# Side-chain substitutions in a minibinder against a PTS EIIA type-2 domain

The target is a PTS EIIA type-2 domain-containing protein from a Planctomycetota bacterium, and the sequence used may cover only one domain of it. Its site combines helical surface with strand residues and adjoining loops.

Target sequence: MTWWKHFKPSACNHRLQAESKDHALELIIENMTKAKVLVPELSESANKALLAREELATTGVGRGVAIPHVKLAGLSSVACSIVVLDEPLDWAAVDGDPVDIVITILRPDSFTDDFDPDQHIKMMQWVAGLAREGDFCSFARRVDKKSTLVDLLKEHAHV

Starting binder, 63 residues: MSKLDPYFKALFFALYDDDELDDDTIVEILLKANGVPPTEENRKALYKMVKEWKEEFNRRKKQ

This is the structural model for those sequences.
Amino acid sequence: MTWWKHFKPSACNHRLQAESKDHALELIIENMTKAKVLVPELSESANKALLAREELATTGVGRGVAIPHVKLAGLSSVACSIVVLDEPLDWAAVDGDPVDIVITILRPDSFTDDFDPDQHIKMMQWVAGLAREGDFCSFARRVDKKSTLVDLLKEHAHV
Amino acid sequence: MSKLDPYFKALFFALYDDDELDDDTIVEILLKANGVPPTEENRKALYKMVKEWKEEFNRRKKQ
């Protein structure tokens, strides 16, 4: 299992300052674009899709974690980011707690050479498991650089 | 009908991506994510709930 490899350090942030959920999502997409895990032509549609998804139901799964995720037309492989917010934000999460860990997942909307929907189910199971791991969440909040944050994902590859 | 933790429903809505997963796959994801044994009884109970939750989610999309 190598799902952690989708999280490039340059697309992640161990300390993001944002004023709201919507602002955090905009900054996350902007950074993923600058990191070249998301092409600029898809940035606006990615942001719109994430905002629309939050309107349907919160992606705040509890314990301070949100997992914004969407299918995105034009994407050929999964694009991922993990971000730790400097200040927890209201996300209307399922347990009522504010969110400070945001794991963003953009997936292709169909099978590609680099994407298999059946395999993606296992990735989503892994990410949901991370959100429930107290050790992972505790250590993620304390890291001081983005490469350490990705190393932490690698250490929890089998959750 | 067993009343599974309300957290299952909220977690379903937080994680559901509505158009390529069959009910059996969704049920397995929810059981594993919550550490619930994948017994036939637990699958049947959750399968019925997932059908109801999918209908509710789809109603939200159409509003």

All structures are models, and every gain, loss or tie in binding is calculated rather than measured. Each round alters the incumbent, the best design so far, and is compared with it. Substitutions always refer to the binder.

## The loop after helix 1 and its surroundings

In round 1, Asp17Glu leaves predicted binding essentially unchanged. Asp17, in the loop after helix 1, rests against target His69 and Lys71 and forms a salt bridge with target Arg107. The longer glutamate keeps the charge and the bridge but gives up the packing, which appears dispensable. The starting design remains the incumbent.

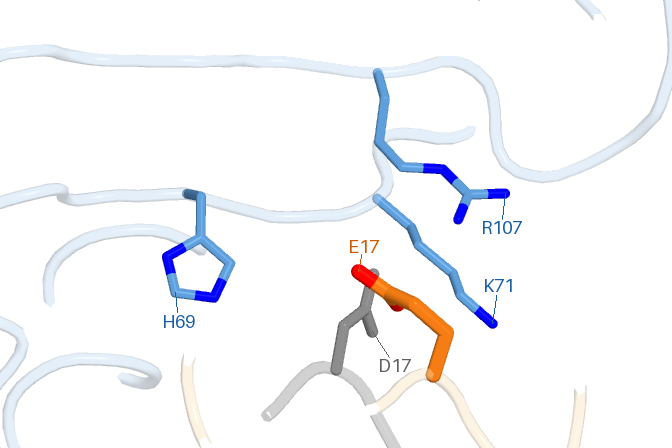
Asp17Glu beside target His69, Lys71 and Arg107, with the old side chain in gray, the new one in orange and target residues in blue. Dashes in these pictures mark polar contacts in a single prediction; the discussion ignores those that don't recur across predictions.

Round 2 introduces Tyr16His/Glu28His, and the pair ranks about level with the incumbent. Loop residue Tyr16 only grazes target Arg53 and His69, whereas His16 hydrogen-bonds to Arg53 through its backbone. On helix 2, position 28 stays at the fringe of target Gln125. Neither substitution is kept.

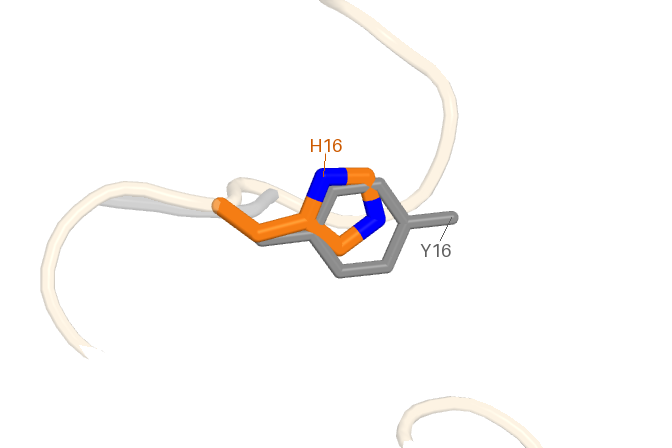
Tyr16His, with no target residue near enough to be drawn.

Round 3, Tyr7Phe/Asp17Val, is predicted to impair binding. In the incumbent, Tyr7 of helix 1 lies against target Val94 and Arg132 and hydrogen-bonds to Arg132 and the backbone of target Val61. The variant removes its hydroxyl along with the Asp17 charge that pairs with target Arg107. It cannot be placed reliably on the target, and this round does not separate the two effects.

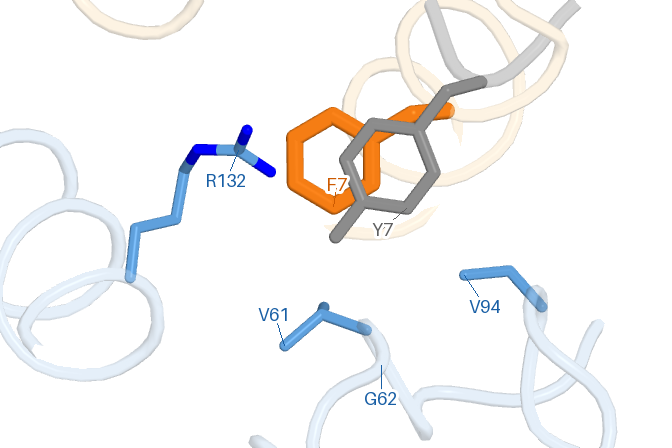
Tyr7Phe, with the variant overlaid on the earlier design's pose, near target Val61, Gly62, Val94 and Arg132.

With Tyr16Gln in round 4, expected affinity holds steady. Like histidine, glutamine makes a backbone hydrogen bond to target Arg53, while binder Leu15 loses its bond to target His69. An aromatic ring seems unnecessary here, but the incumbent stands.

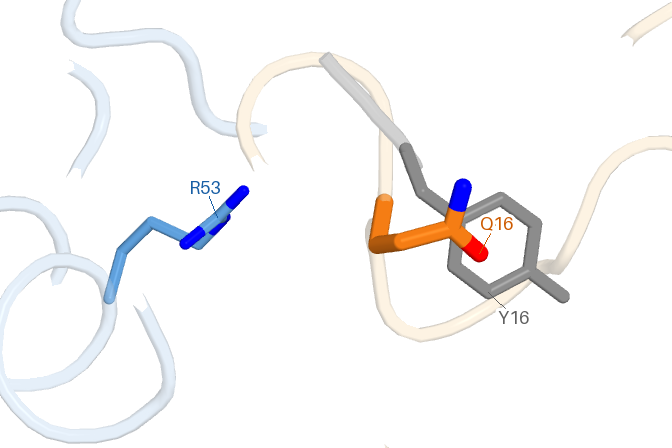
Tyr16Gln next to target Arg53.

Round 5 combines Glu20Tyr/Ile29Lys and yields a comparable predicted binder. Loop residue Glu20 gives up its salt bridge to target Lys71, and tyrosine finds no lasting partner. On helix 2, Lys29 leans on target Gln125 as isoleucine does, plausibly through its hydrocarbon stem. The pair is set aside.

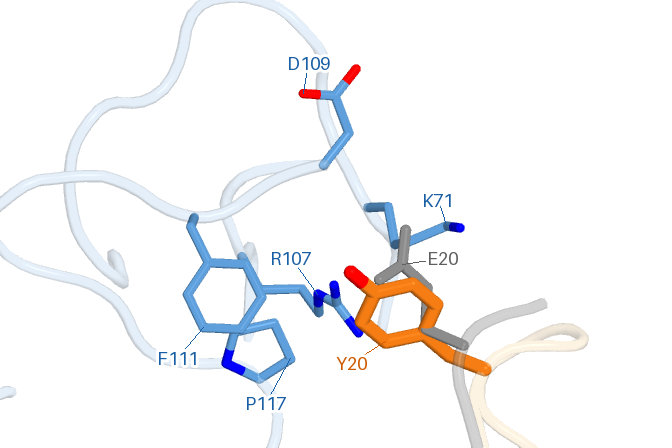
Glu20Tyr with target Lys71, Arg107, Asp109, Phe111 and Pro117.

## The end of helix 1 through the start of helix 2

Phe13Trp, in round 6, ranks about the same as the incumbent. The larger ring, late in helix 1, reaches target Ala57, and the backbone bond to target Arg53 survives. Binder Ala14 and Leu15 lose backbone bonds, however, which may offset the added packing. Phe13 stays.

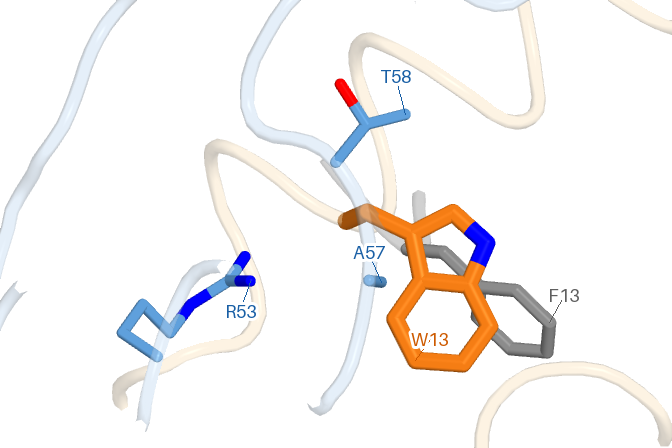
Tryptophan replacing Phe13 near target Arg53, Ala57 and Thr58.

In round 7, Ala14Leu makes no clear difference to predicted binding. Ala14 touches target Thr59 and bonds through its backbone to target Arg53. Leucine instead meets target Ile67, His69 and Met124 in a shifted pose, and binder Leu11 and Leu15 leave target Val61. The extra bulk apparently trades one set of contacts for another and is not adopted.

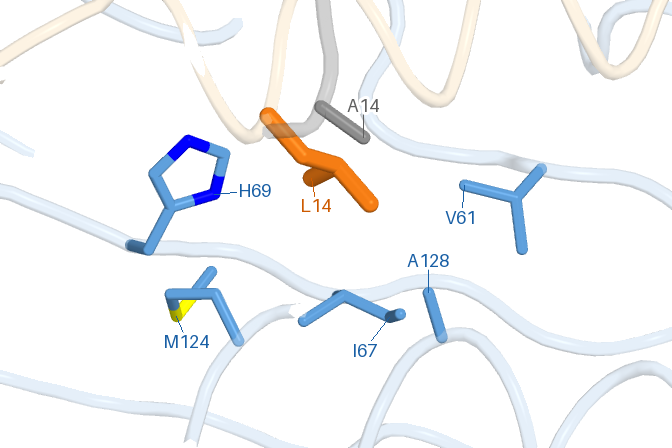
Ala14Leu, with the old binder overlaid on the new pose, among target Val61, Ile67, His69, Met124 and Ala128.

Round 8 brings Thr25Val, which is expected to preserve affinity. Both β-branched side chains pack from helix 2 against target Ile121, suggesting that the threonine hydroxyl matters little. Threonine is retained.

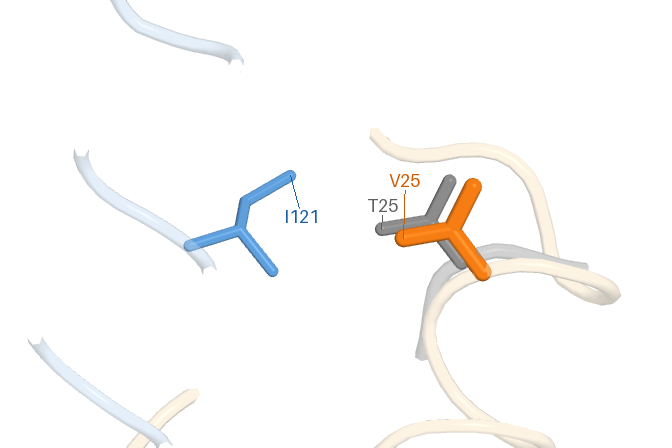
Thr25Val against target Ile121.

Glu20Gln also ties with the incumbent, in round 9. The neutral amide loses the salt bridge to target Lys71 and makes no stable contact in its place. Together with round 5, this suggests that the bridge contributes little, as is common for solvent-exposed ion pairs. The starting design still stands.

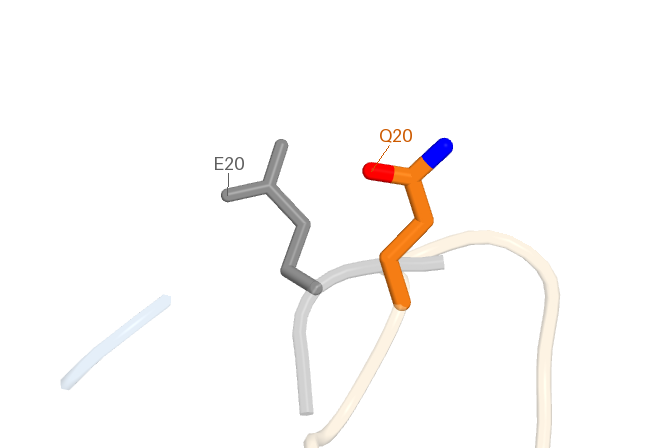
Glu20Gln, with the old binder overlaid on the new pose and no target residue close enough to show.

## The target-facing side of helix 1

In round 10, Pro6Leu is predicted to improve binding. Pro6, early in helix 1, has no persistent contact, whereas leucine packs against target Val94. Neighboring Tyr7 gains contacts with target Gly62, Arg63 and Asp95, although binder Leu15 and Thr25 lose some of theirs. The benefit probably comes from covering the nonpolar valine and seating this end of the helix against the target loops. This variant becomes the incumbent.

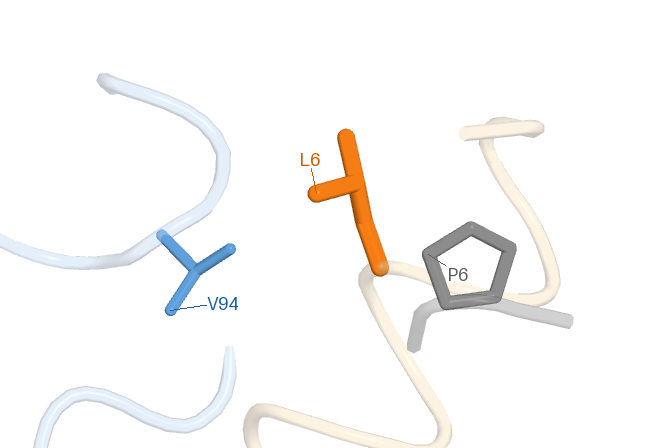
Pro6Leu beside target Val94.

Round 11 makes Tyr7Phe alone, and it ranks worse. The ring still lies against target Arg63, Asp95 and Arg132, but the contact with target Gly62 and the bond from the binder backbone to Arg132 disappear. Since only the hydroxyl is removed, it may help position the residue in these polar surroundings. Tyrosine is kept.

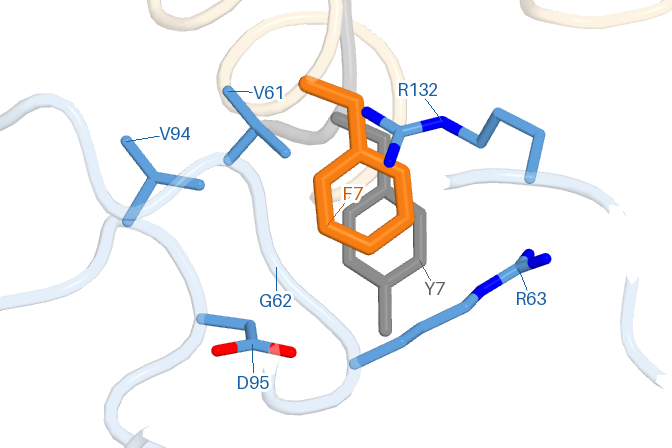
Tyr7Phe among target Val61, Gly62, Arg63, Val94, Asp95 and Arg132.

Leu15Phe, in round 12, gives an equivalent predicted binder. In the incumbent, Leu15 at the end of helix 1 only brushes target His69, Met124 and Ala128. Phenylalanine packs against target Ile67, Met124 and Ala128, yet the fuller contact brings no evident advantage, and leucine remains.

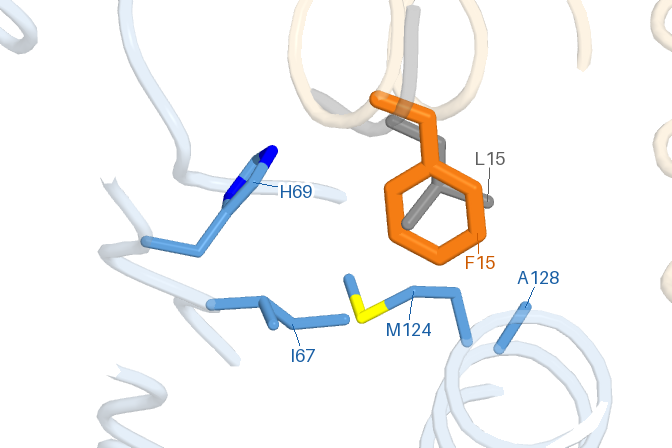
Leu15Phe facing target Ile67, His69, Met124 and Ala128.

In round 13, Leu15Ala is expected to reduce affinity. Alanine still skims target His69 and Met124 but no longer reaches Ala128. Elsewhere, binder Tyr7, Ala14 and Glu20 lose their respective contacts with target Gly62, Arg53 and Arg107. With phenylalanine tolerated and alanine rejected, the position seems to need a sizable nonpolar side chain, perhaps to support the surrounding interface.

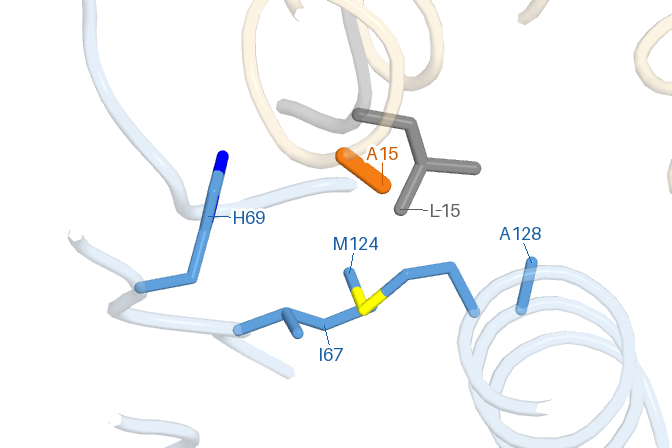
Leu15Ala with target Ile67, His69, Met124 and Ala128.

## Helix 2, its following loop and the start of helix 1

Round 14, Ile29Phe, produces a better predicted binder. Isoleucine packs only on target Gln125. Phenylalanine spreads across Ile121, Met124, Gln125 and Ala128 of the same target helix and adds a backbone hydrogen bond to Gln125. A broad ring likely covers this largely nonpolar surface more fully than either isoleucine or the lysine of round 5. Phe29 joins Leu6 in the incumbent.

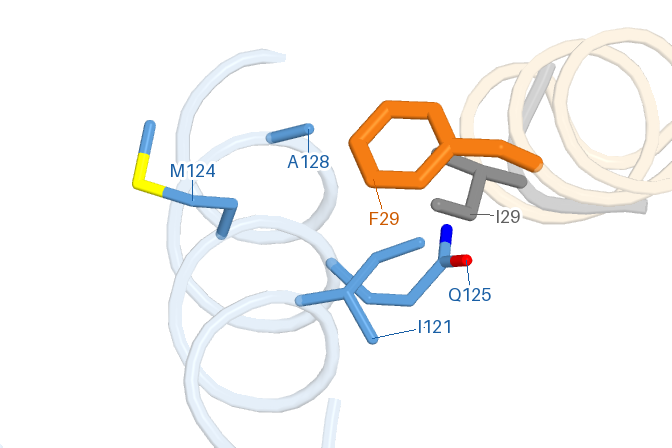
Ile29Phe against target Ile121, Met124, Gln125 and Ala128.

In round 15, Tyr7Phe on this new background ranks far worse. Packing on target Arg63, Asp95 and Arg132 persists, but the backbone bond to Arg132 is again lost. Binder Leu6 also leaves target Asp95, and binder Ala14 leaves target Val61. These modest changes do not fully explain so large a penalty, but the result reinforces the case for keeping the hydroxyl.

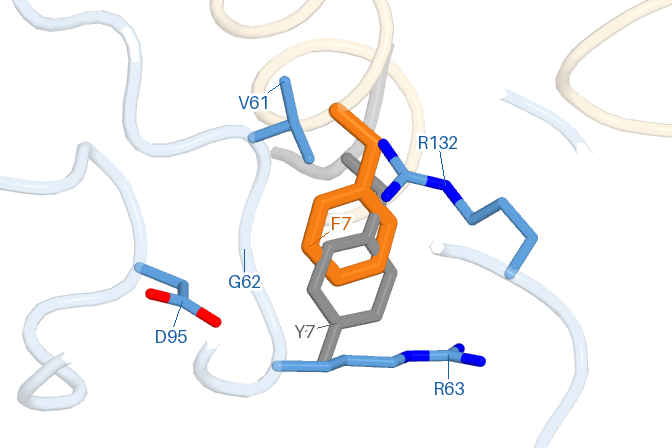
Tyr7Phe near target Val61, Gly62, Arg63, Asp95 and Arg132.

Round 16 introduces Leu4Lys/Gly35Lys, which is expected to enhance affinity. Position 4 on helix 1 has no steady target contact before or after. In the loop following helix 2, Lys35 forms a salt bridge with target Glu133, where glycine had no partner. That bridge is a plausible source of the gain, although neither substitution is tested alone. Both are carried forward.

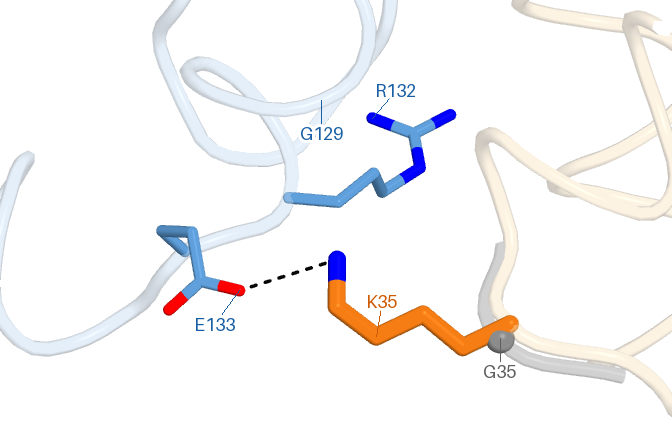
Gly35Lys near target Gly129, Arg132 and Glu133.

## The interface as a whole

The best design overall carries Leu4Lys/Pro6Leu/Ile29Phe/Gly35Lys. It ranks far better than the starting binder, and its interface is modelled with confidence.

Final binder: MSKKDLYFKALFFALYDDDELDDDTIVEFLLKANKVPPTEENRKALYKMVKEWKEEFNRRKKQ

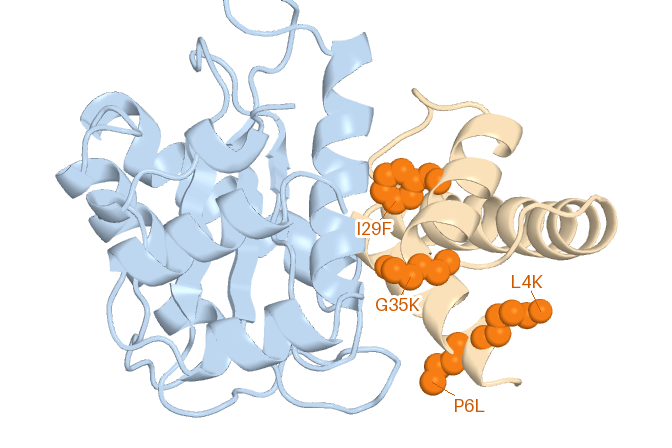
The final complex, with the target in pale blue, the binder in pale orange and side chains that differ from the start as orange spheres.

The predictions favor a binder whose helix 1 lies along the target loops, with leucine at position 6 on target Val94 and tyrosine at position 7 against target Arg63, Asp95 and Arg132. Binder Ala10, Leu11, Ala14 and Leu15 surround target Val61, and position 15 prefers a bulky nonpolar residue. On helix 2, phenylalanine is favored at position 29, covering the target helix from Ile121 to Ala128. Lysines at positions 4 and 35 are favored as a pair, the latter opposite target Glu133. Helix 3, never varied, contacts target Arg53 and Leu56 through binder Phe57, Arg60 and Lys61.

The substitutions tried at binder positions 13, 14, 16, 20, 25 and 28, and glutamate at 17, bring no predicted gain, even where contacts are added. The changes to avoid are shrinking Leu15 to alanine and, above all, removing the hydroxyl of Tyr7.